# Changing a nanobody against a DUF2188 domain

The target is a DUF2188 domain-containing protein from Actinomycetes: MEGDVETLYENQLWKNRVEGHQRAANTAKSRAEAVKTGRHMAKARRSVHTVRAEDGTVASRDDYRTSRRGVPLPLE

The starting binder is a nanobody of 126 residues: QVQLVESGGGLVQAGGSLRLSCAASGRGASSYSMGWFRQAQGKEREFVATIGAISGRTYYTNSVKGRFTISRDDATNTVYLQMNSLKPEDTAIYYCAALPLFAGVYLDPELSVAYWGQGTQVTVSS

The two are predicted to dock like this:
């Protein structure tokens, strides 16, 4: 969905990408830093935050569309 | 949870100065890096300046370097943008923004914002 946030590992960096934008919004060497930043972005956008593992599989999804506390969503 | 309120906008002649203020309130407001963005009519919102929450380190977009100064008053939790030598091209709605503390690189600071203010209009006449 446009505005959804994805935290992923690519080219030896953790990145946050926003659906509807081609370039990553930010990068970090630390997964924890990238995940924290992506969560804040999804909360601000009232969107879904998906975190992928290094292998590309979905590790978590959290829904911030209705509140900043969020609701976990099923993987895939 | 963080609220940002901008003020200080208005009409000014080219070459003039304005100072924008952004009062931050709410739990944890002092822990965010703060910044200013602007949006001219018909254009995308663009980064102007940031100041770090702890380090106080500042960053500016190239078009405002040497003319704009961002600063922070920790006692009042207020961030300022002093805008000197204003040009008609600086006409825009100016937004205060809070960015999460981040040990990485913002490739697109706007997409990285956690909280936005409502904006204040700055109009620079020729």
């Amino acid at each position: 969905m446009e505005g959804d946030v994805e935290t992923l590992y690519e080219n030896q960096l953790w990145k946050n990408r926003v659906e509807g934008h081609q370039r990553a919004a930010n990068t970090a060497k630390s997964r924890a830093e990238a995940v924290k930043t992506g969560r804040h972005m999804a909360k601000a956008r009232r969107s879904v935050h998906t975190v992928r593992a290094e292998d590309g599989t979905v590790a978590s999804r959290d829904d911030y569309r209705t509140s900043r506390r969020g609701v976990p969503l099923p993987l895939e | 949870q963080v609220q940002l309120v901008e003020s200080g906008g208005g009409l000014v002649q080219a070459g003039g100065s304005l100072r924008l203020s952004c009062a931050a309130s709410g739990r944890g407001a002092s822990s965010y890096s703060m910044g200013w963005f602007r949006q001219a009519q018909g254009k995308e919102r663009e980064f102007v300046a940031t100041i770090g929450a702890i380090s106080g380190r500042t960053y500016y977009t190239n078009s405002v370097k040497g003319r704009f100064t961002i600063s922070r008053d920790d006692a009042t939790n207020t961030v300022y943008l002093q805008m000197n030598s204003l040009k008609p091209e600086d006409t825009a709605i100016y937004y205060c923004a809070a960015l999460p503390l981040f040990a990485g690189v913002y490739l697109d600071p706007e997409l990285s914002v956690a909280y936005w203010g409502q904006g204040t209009q700055v109009t620079v006449s020729s």

Residues are numbered sequentially along each chain, not by an antibody scheme. The target's site includes a strand, Ala25 to Ala28, and a helix face running from Glu33 to Arg45. The binder's CDR3 loop pairs its backbone with the strand and lays side chains against the helix.

All structures and binding outcomes here are computed, not measured. Each candidate is compared with the reference, the best design so far, which is initially the starting binder.

## G104P, V105P and A114L

Problem: How does CDR3 fare with two adjacent prolines and a larger side chain at 114?

Solution: The candidate ranks far lower, with no reliable pose. Binder Val105 makes a backbone hydrogen bond with target Thr27, which Gly104 only grazes, and Ala114 rests on target His40. Proline lacks a backbone NH and may disrupt strand pairing, though the changes are not tested separately here.

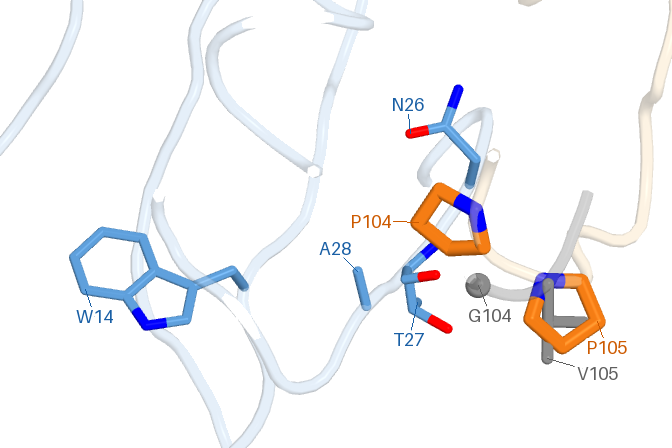
V105P and G104P near target Asn26, Thr27 and Ala28, with old side chains gray, new ones orange and target residues blue. Throughout, dashed lines are the polar contacts of just the one model drawn; the discussion ignores those that don't recur across predictions.

## L101I, G104S, V105Q and L107V

Problem: What follows from two polar substitutions and two aliphatic swaps in CDR3?

Solution: This candidate ranks higher and becomes the reference. Where glycine hardly engaged, binder Ser104 pairs with target Thr27, packs against Ala28 and hydrogen-bonds to the Lys29 backbone. Gln105 keeps the backbone bond to Thr27. Val107 keeps the one to Ala25, while its packing moves from Ala24 and Thr27 to Arg23 and Asn26. Ile101 loses leucine's backbone bond to Lys36.

Nearby, binder Phe102 leaves the target strand and gains Lys36, while binder Ala103 gains contact with Asn26 and Thr37. Extended strand pairing may explain the improvement, but no single change can be credited.

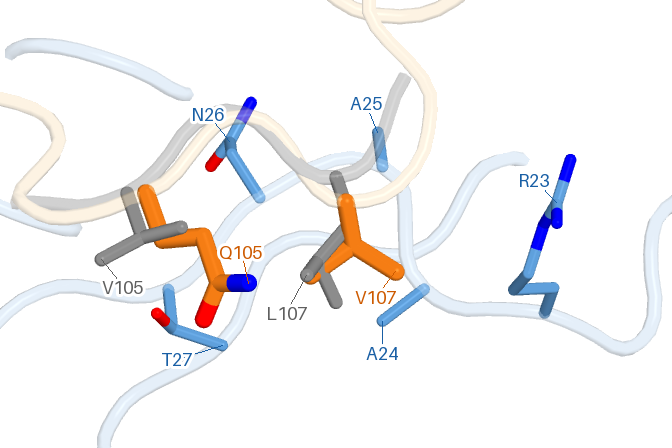
L107V and V105Q beside target Arg23, Ala25 and Thr27.

## S112Y

Problem: What happens when a small CDR3 hydroxyl residue becomes an aromatic one?

Solution: It ranks far lower, and the binder cannot be placed confidently. Its Ser112 hydrogen-bonds to target Asn26 and the Ala25 backbone. Tyrosine's hydroxyl sits much farther out and probably cannot reproduce those bonds.

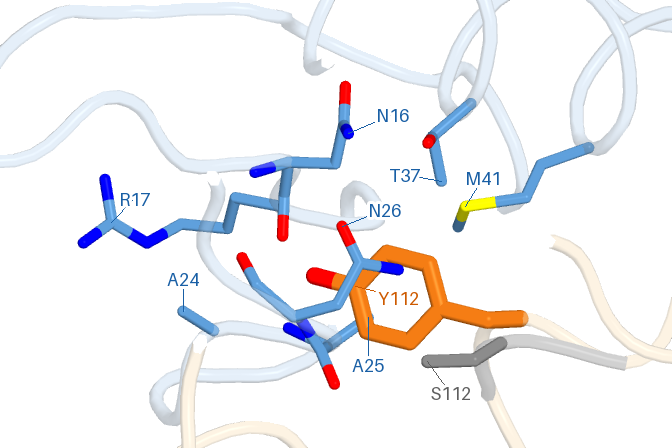
S112Y with target Ala25, Asn26 and Met41.

## Y32H, Y106E, V107Q and Y115D

Problem: How do polar replacements at CDR1 position 32 and three CDR3 positions compare?

Solution: They rank far lower together, leaving the pose uncertain. The binder's tyrosines contribute little directly: Tyr32 brushes target His40, Tyr106 brushes Ala25 and Asn26, and Tyr115 has no lasting contact. Val107 does sit on the target strand, so losing its strand-favoring shape is one possible cause.

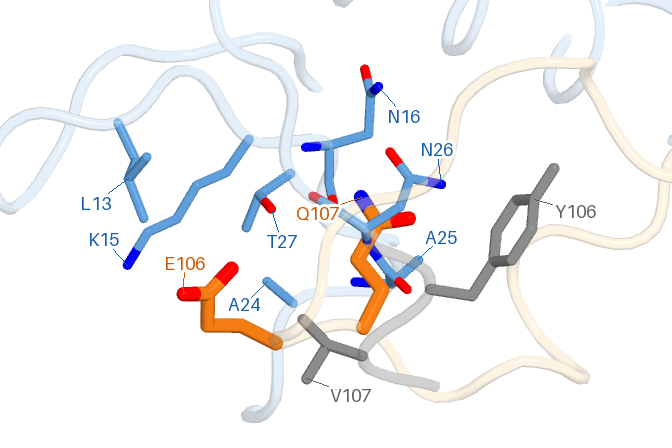
V107Q and Y106E near target Ala24, Ala25 and Asn26.

## P100V, F102T, D108N and L111F

Problem: What comes of moving a ring, removing a charge and replacing a proline in CDR3?

Solution: The result ranks far lower and has no dependable pose. Binder Pro100 packs against target Thr37 and His40, Phe102 against Glu33 and Lys36, and Leu111 against His21 and Ala25. Binder Asp108 forms a salt bridge with Arg23, which neutral asparagine cannot make. Any of these disturbances could contribute.

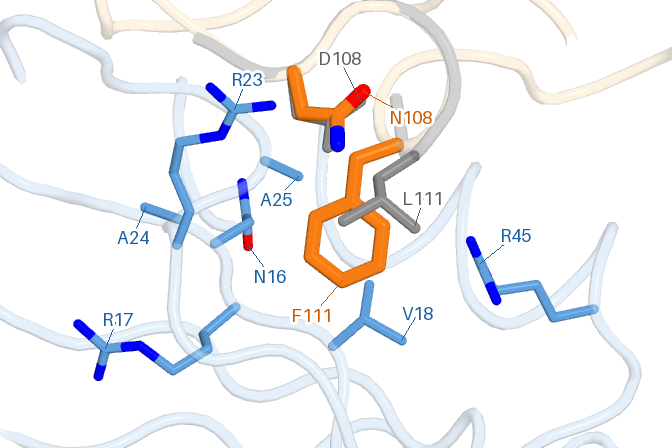
L111F and D108N with target Val18, Arg23, Ala25 and Arg45.

## F102N, D108E and A114T

Problem: How does the binder respond to polar residues at 102 and 114 and a longer acid at 108?

Solution: Its rank falls far lower, with no trustworthy placement. Asparagine offers less surface than Phe102 to target Glu33 and Lys36, and glutamate may misplace the charge that meets Arg23. Binder Ala114 only skims His40 and Ala44. The individual effects remain unresolved.

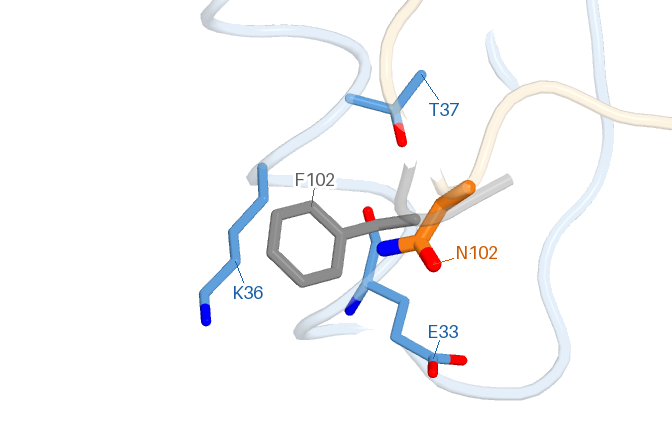
F102N beside target Glu33, Lys36 and Thr37.

## A103S

Problem: What does one added hydroxyl do at CDR3 position 103?

Solution: The candidate ranks far lower and lacks a convincing pose. Binder Ala103 packs against target Asn26 and makes a backbone hydrogen bond to Thr37, placing it between strand and helix. A hydroxyl there may be crowded or left without a partner.

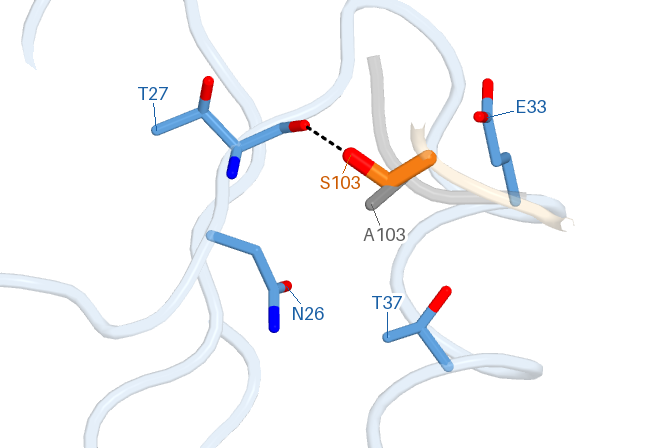
A103S among target Asn26, Thr27, Glu33 and Thr37.

## Y115R

Problem: What is the effect of arginine at the end of CDR3?

Solution: It ranks far lower, with the pose unresolved. Binder Tyr115 contacts target Arg68 in the starting design but has no steady partner in the reference, so the contacts do not explain this result.

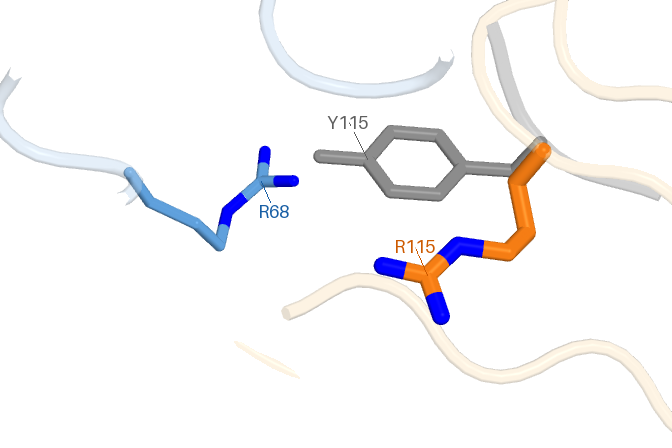
Y115R with target Arg68.

## A114L

Problem: How does leucine at CDR3 position 114 fare on its own?

Solution: It ranks far higher and is carried forward. Alanine barely reaches target His40 and Ala44, whereas binder Leu114 packs against both and against Met41. Its longer nonpolar side chain likely fills space along the helix.

Elsewhere, binder Ser104 trades its Ala28 and Lys29 contacts for further hydrogen bonds with Thr27, and Val107 gains a backbone bond to Arg23. The first candidate also carried A114L, which casts suspicion on its prolines, although the surrounding sequence differed.

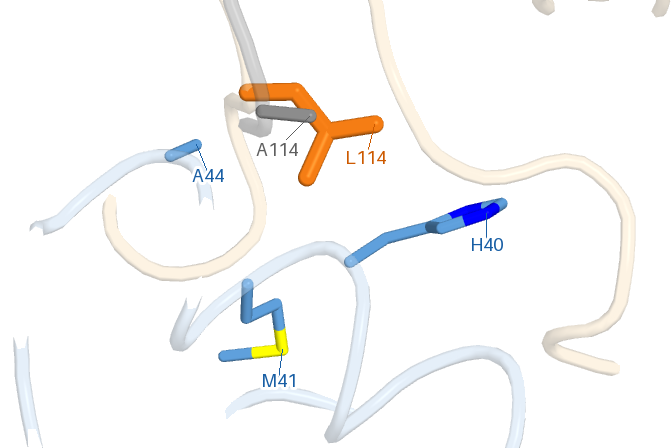
A114L beside target His40, Met41 and Ala44.

## S33D, F102W and V113A

Problem: What results from an acid in CDR1, plus a larger ring and a trimmed side chain in CDR3?

Solution: The combination ranks higher and takes over as the reference. Binder Trp102 retains phenylalanine's packing on target Glu33 and Lys36 and extends to His40, while Leu111 picks up Val18. Binder positions 33 and 113 have no steady target contact before or after. The broader ring is a plausible contributor, but it is not tested alone.

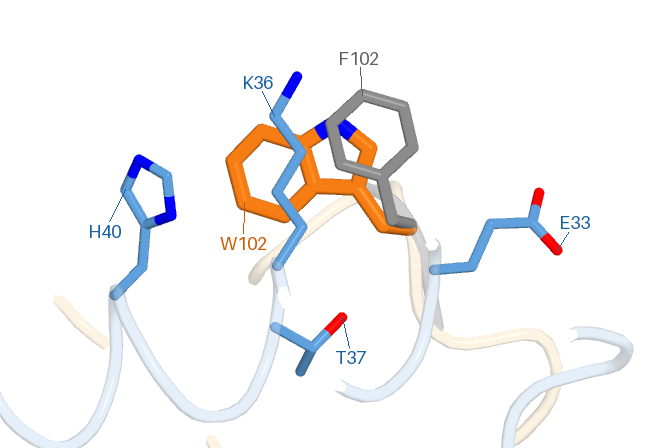
F102W with target Glu33, Lys36, Thr37 and His40.

## Y106L, D108H, L111I and L114I

Problem: How does CDR3 fare with both these leucines made isoleucine, and with 106 and 108 replaced?

Solution: This set ranks far lower, and no clear pose emerges. Binder Leu111 packs against target Val18, His21 and Ala25, and Leu114 against His40 and Met41. Isoleucine branches nearer the backbone and may fit these surfaces poorly. Replacing binder Asp108, which pairs with Ala25, or the lightly touching Tyr106 could also matter.

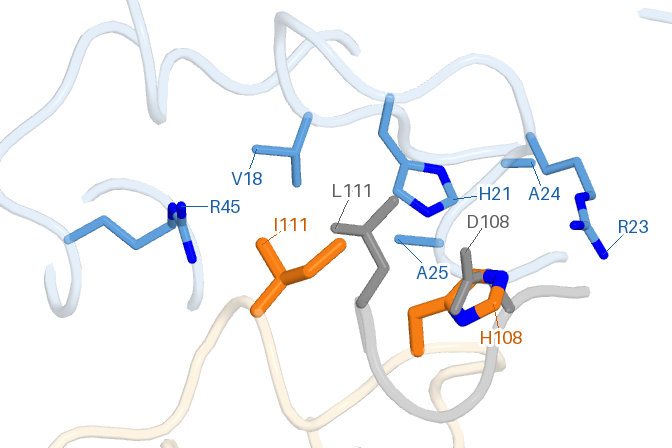
L111I and D108H near target Val18, His21, Arg23 and Ala25.

## S112L

Problem: What does a nonpolar side chain do at CDR3 position 112?

Solution: Leucine ranks far lower and gives no reliable pose. It adds bulk and lacks the hydroxyl with which binder Ser112 can bond to target Ala25 and Asn26. As with tyrosine, losing a short polar link is a likely cause.

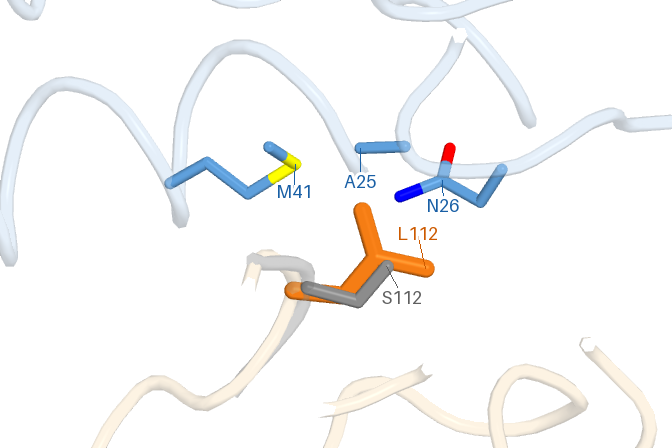
S112L beside target Ala25, Asn26 and Met41.

## L114F

Problem: How does an aromatic ring compare with leucine at CDR3 position 114?

Solution: The ring ranks far lower, with the binder's placement uncertain. Its Leu114 already lies against target His40 and Met41. Since leucine outranks both alanine and phenylalanine, this patch seems to suit an intermediate size.

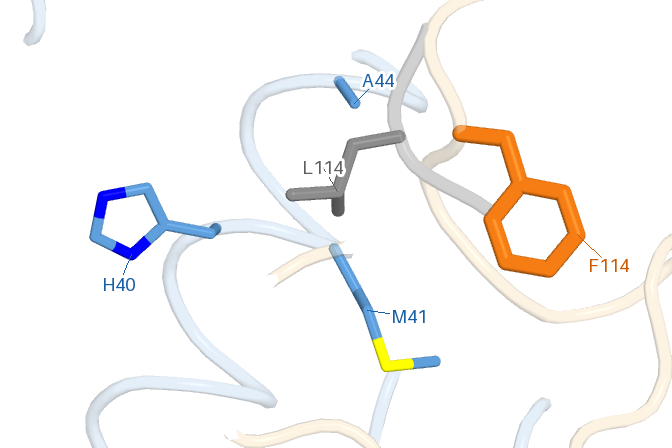
L114F with target His40, Met41 and Ala44.

## A103G, S104G, V107E and S112A

Problem: What follows from shrinking three CDR3 residues and adding an acid at 107?

Solution: Together they rank far lower, without a credible pose. The binder loses the Ala103 methyl against target Asn26, the Ser104 hydroxyl at Thr27 and the Ser112 hydroxyl at Ala25 and Asn26. Glutamate also replaces Val107 against Ala24. Lost bonds and a floppier loop could both be responsible.

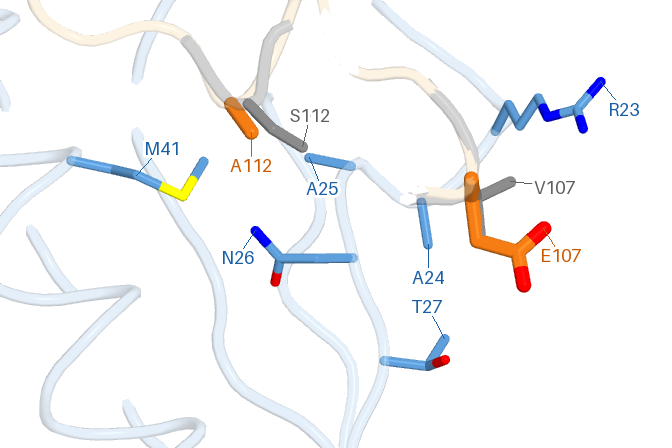
V107E and S112A near target Arg23, Ala24, Ala25 and Asn26.

## P100Q, W102H and V107H

Problem: How do glutamine and two histidines perform in CDR3?

Solution: The candidate ranks far lower, and its pose is indeterminate. Binder Pro100 rests on target Thr37, Trp102 spans Glu33, Lys36 and His40, and Val107 meets Ala24. More polar replacements may weaken this packing, though their effects cannot be separated.

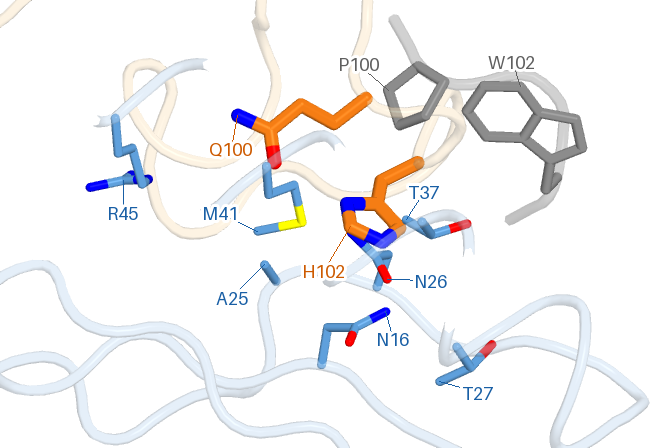
W102H and P100Q with target Asn26, Thr37 and Met41.

## L114P

Problem: What happens with proline at CDR3 position 114?

Solution: Proline ranks far lower and yields no confident placement. It probably cannot match binder Leu114's reach to target His40 and Met41. Because the shorter alanine does support a pose, proline's backbone constraint may matter too.

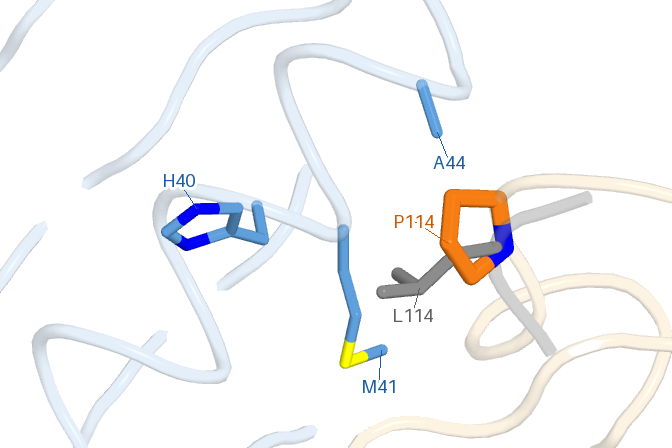
L114P beside target His40, Met41 and Ala44.

## L111F

Problem: How does phenylalanine at CDR3 position 111 fare without other changes?

Solution: It ranks far lower, again leaving no dependable pose. Binder Leu111 nestles among target Val18, His21 and Ala25, and its backbone hydrogen-bonds to Arg45. A larger, flat ring may not fit. This change could also account for the drop in the earlier group that contained it.

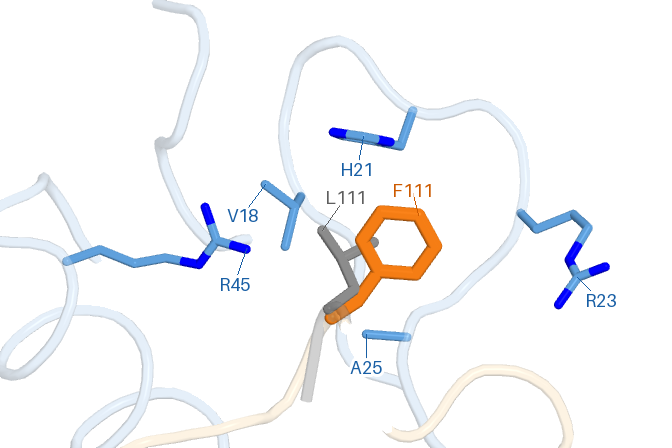
L111F among target Val18, His21, Ala25 and Arg45.

## S112G

Problem: What does removing the side chain at CDR3 position 112 do?

Solution: The candidate ranks far lower, and the binder shifts on the target. Gly112 keeps neither of serine's bonds, to target Ala25 or Asn26. Binder Trp102 also loses Glu33, and Ser104 loses some hydrogen bonding to Thr27. Glycine adds no bulk, so crowding cannot explain every result here, and the serine hydroxyl likely anchors the loop.

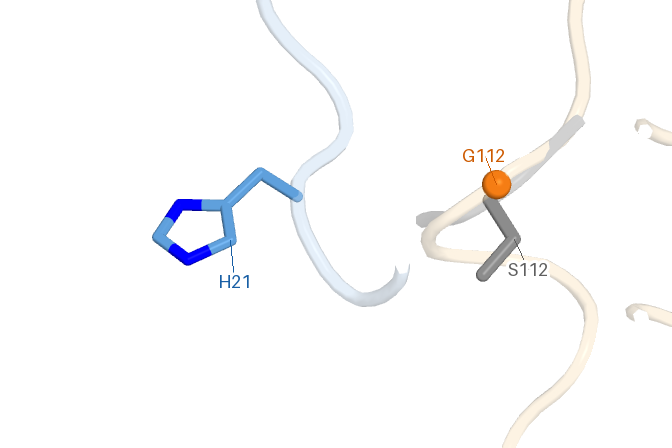
S112G with target His21.

## V107I, L111Q and L114A

Problem: How does CDR3 fare with 107 enlarged, 111 made polar and 114 returned to alanine?

Solution: This candidate ranks far lower and cannot be positioned reliably. Binder Ala114 gives up leucine's reach to target Met41, Gln111 brings an amide to the site beside Val18, and Ile107 adds bulk where valine meets Ala24. The earlier comparison at 114 suggests that reversal is costly, but the others may contribute.

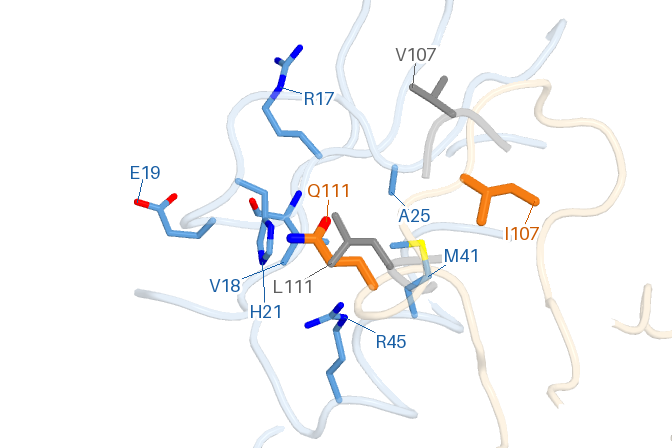
V107I and L111Q near target Val18, His21 and Ala25.

## What this target wants from a binder

The best design is the reference produced by S33D, F102W and V113A, which also carries L101I, G104S, V105Q, L107V and A114L. It ranks far higher than the start and has a confidently predicted interface.

Its sequence is: QVQLVESGGGLVQAGGSLRLSCAASGRGASSYDMGWFRQAQGKEREFVATIGAISGRTYYTNSVKGRFTISRDDATNTVYLQMNSLKPEDTAIYYCAALPIWASQYVDPELSALYWGQGTQVTVSS

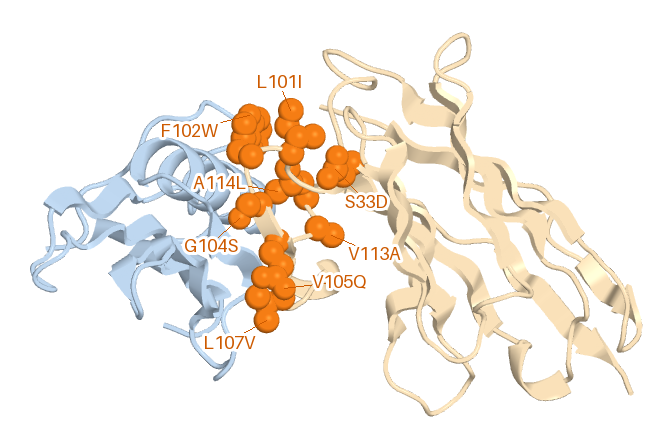
The final complex, with the target pale blue, the binder pale orange and side chains that differ from the start as orange spheres.

The predictions favor a CDR3 that pairs with the target strand while covering the neighboring helix. Binder Ser104 and Gln105 make backbone bonds with target Thr27, and Val107 and Asp108 with Ala25. Binder Ser112 supplies a short hydroxyl to Ala25 and Asn26, and Ala103 fits a small nonpolar side chain between strand and helix.

For packing, they favor binder Leu114 against target His40 and Met41, and Leu111 against Val18, His21 and Ala25. Binder Pro100 on Thr37 and a broad aromatic at 102 across Glu33, Lys36 and His40 complete the interface, although their evidence comes only from grouped changes.

The predictions disfavor replacing binder Ser112, adding a hydroxyl at 103, phenylalanine at 111 or 114, proline at 114 and arginine at 115. Prolines in the strand-pairing segment are also suspect.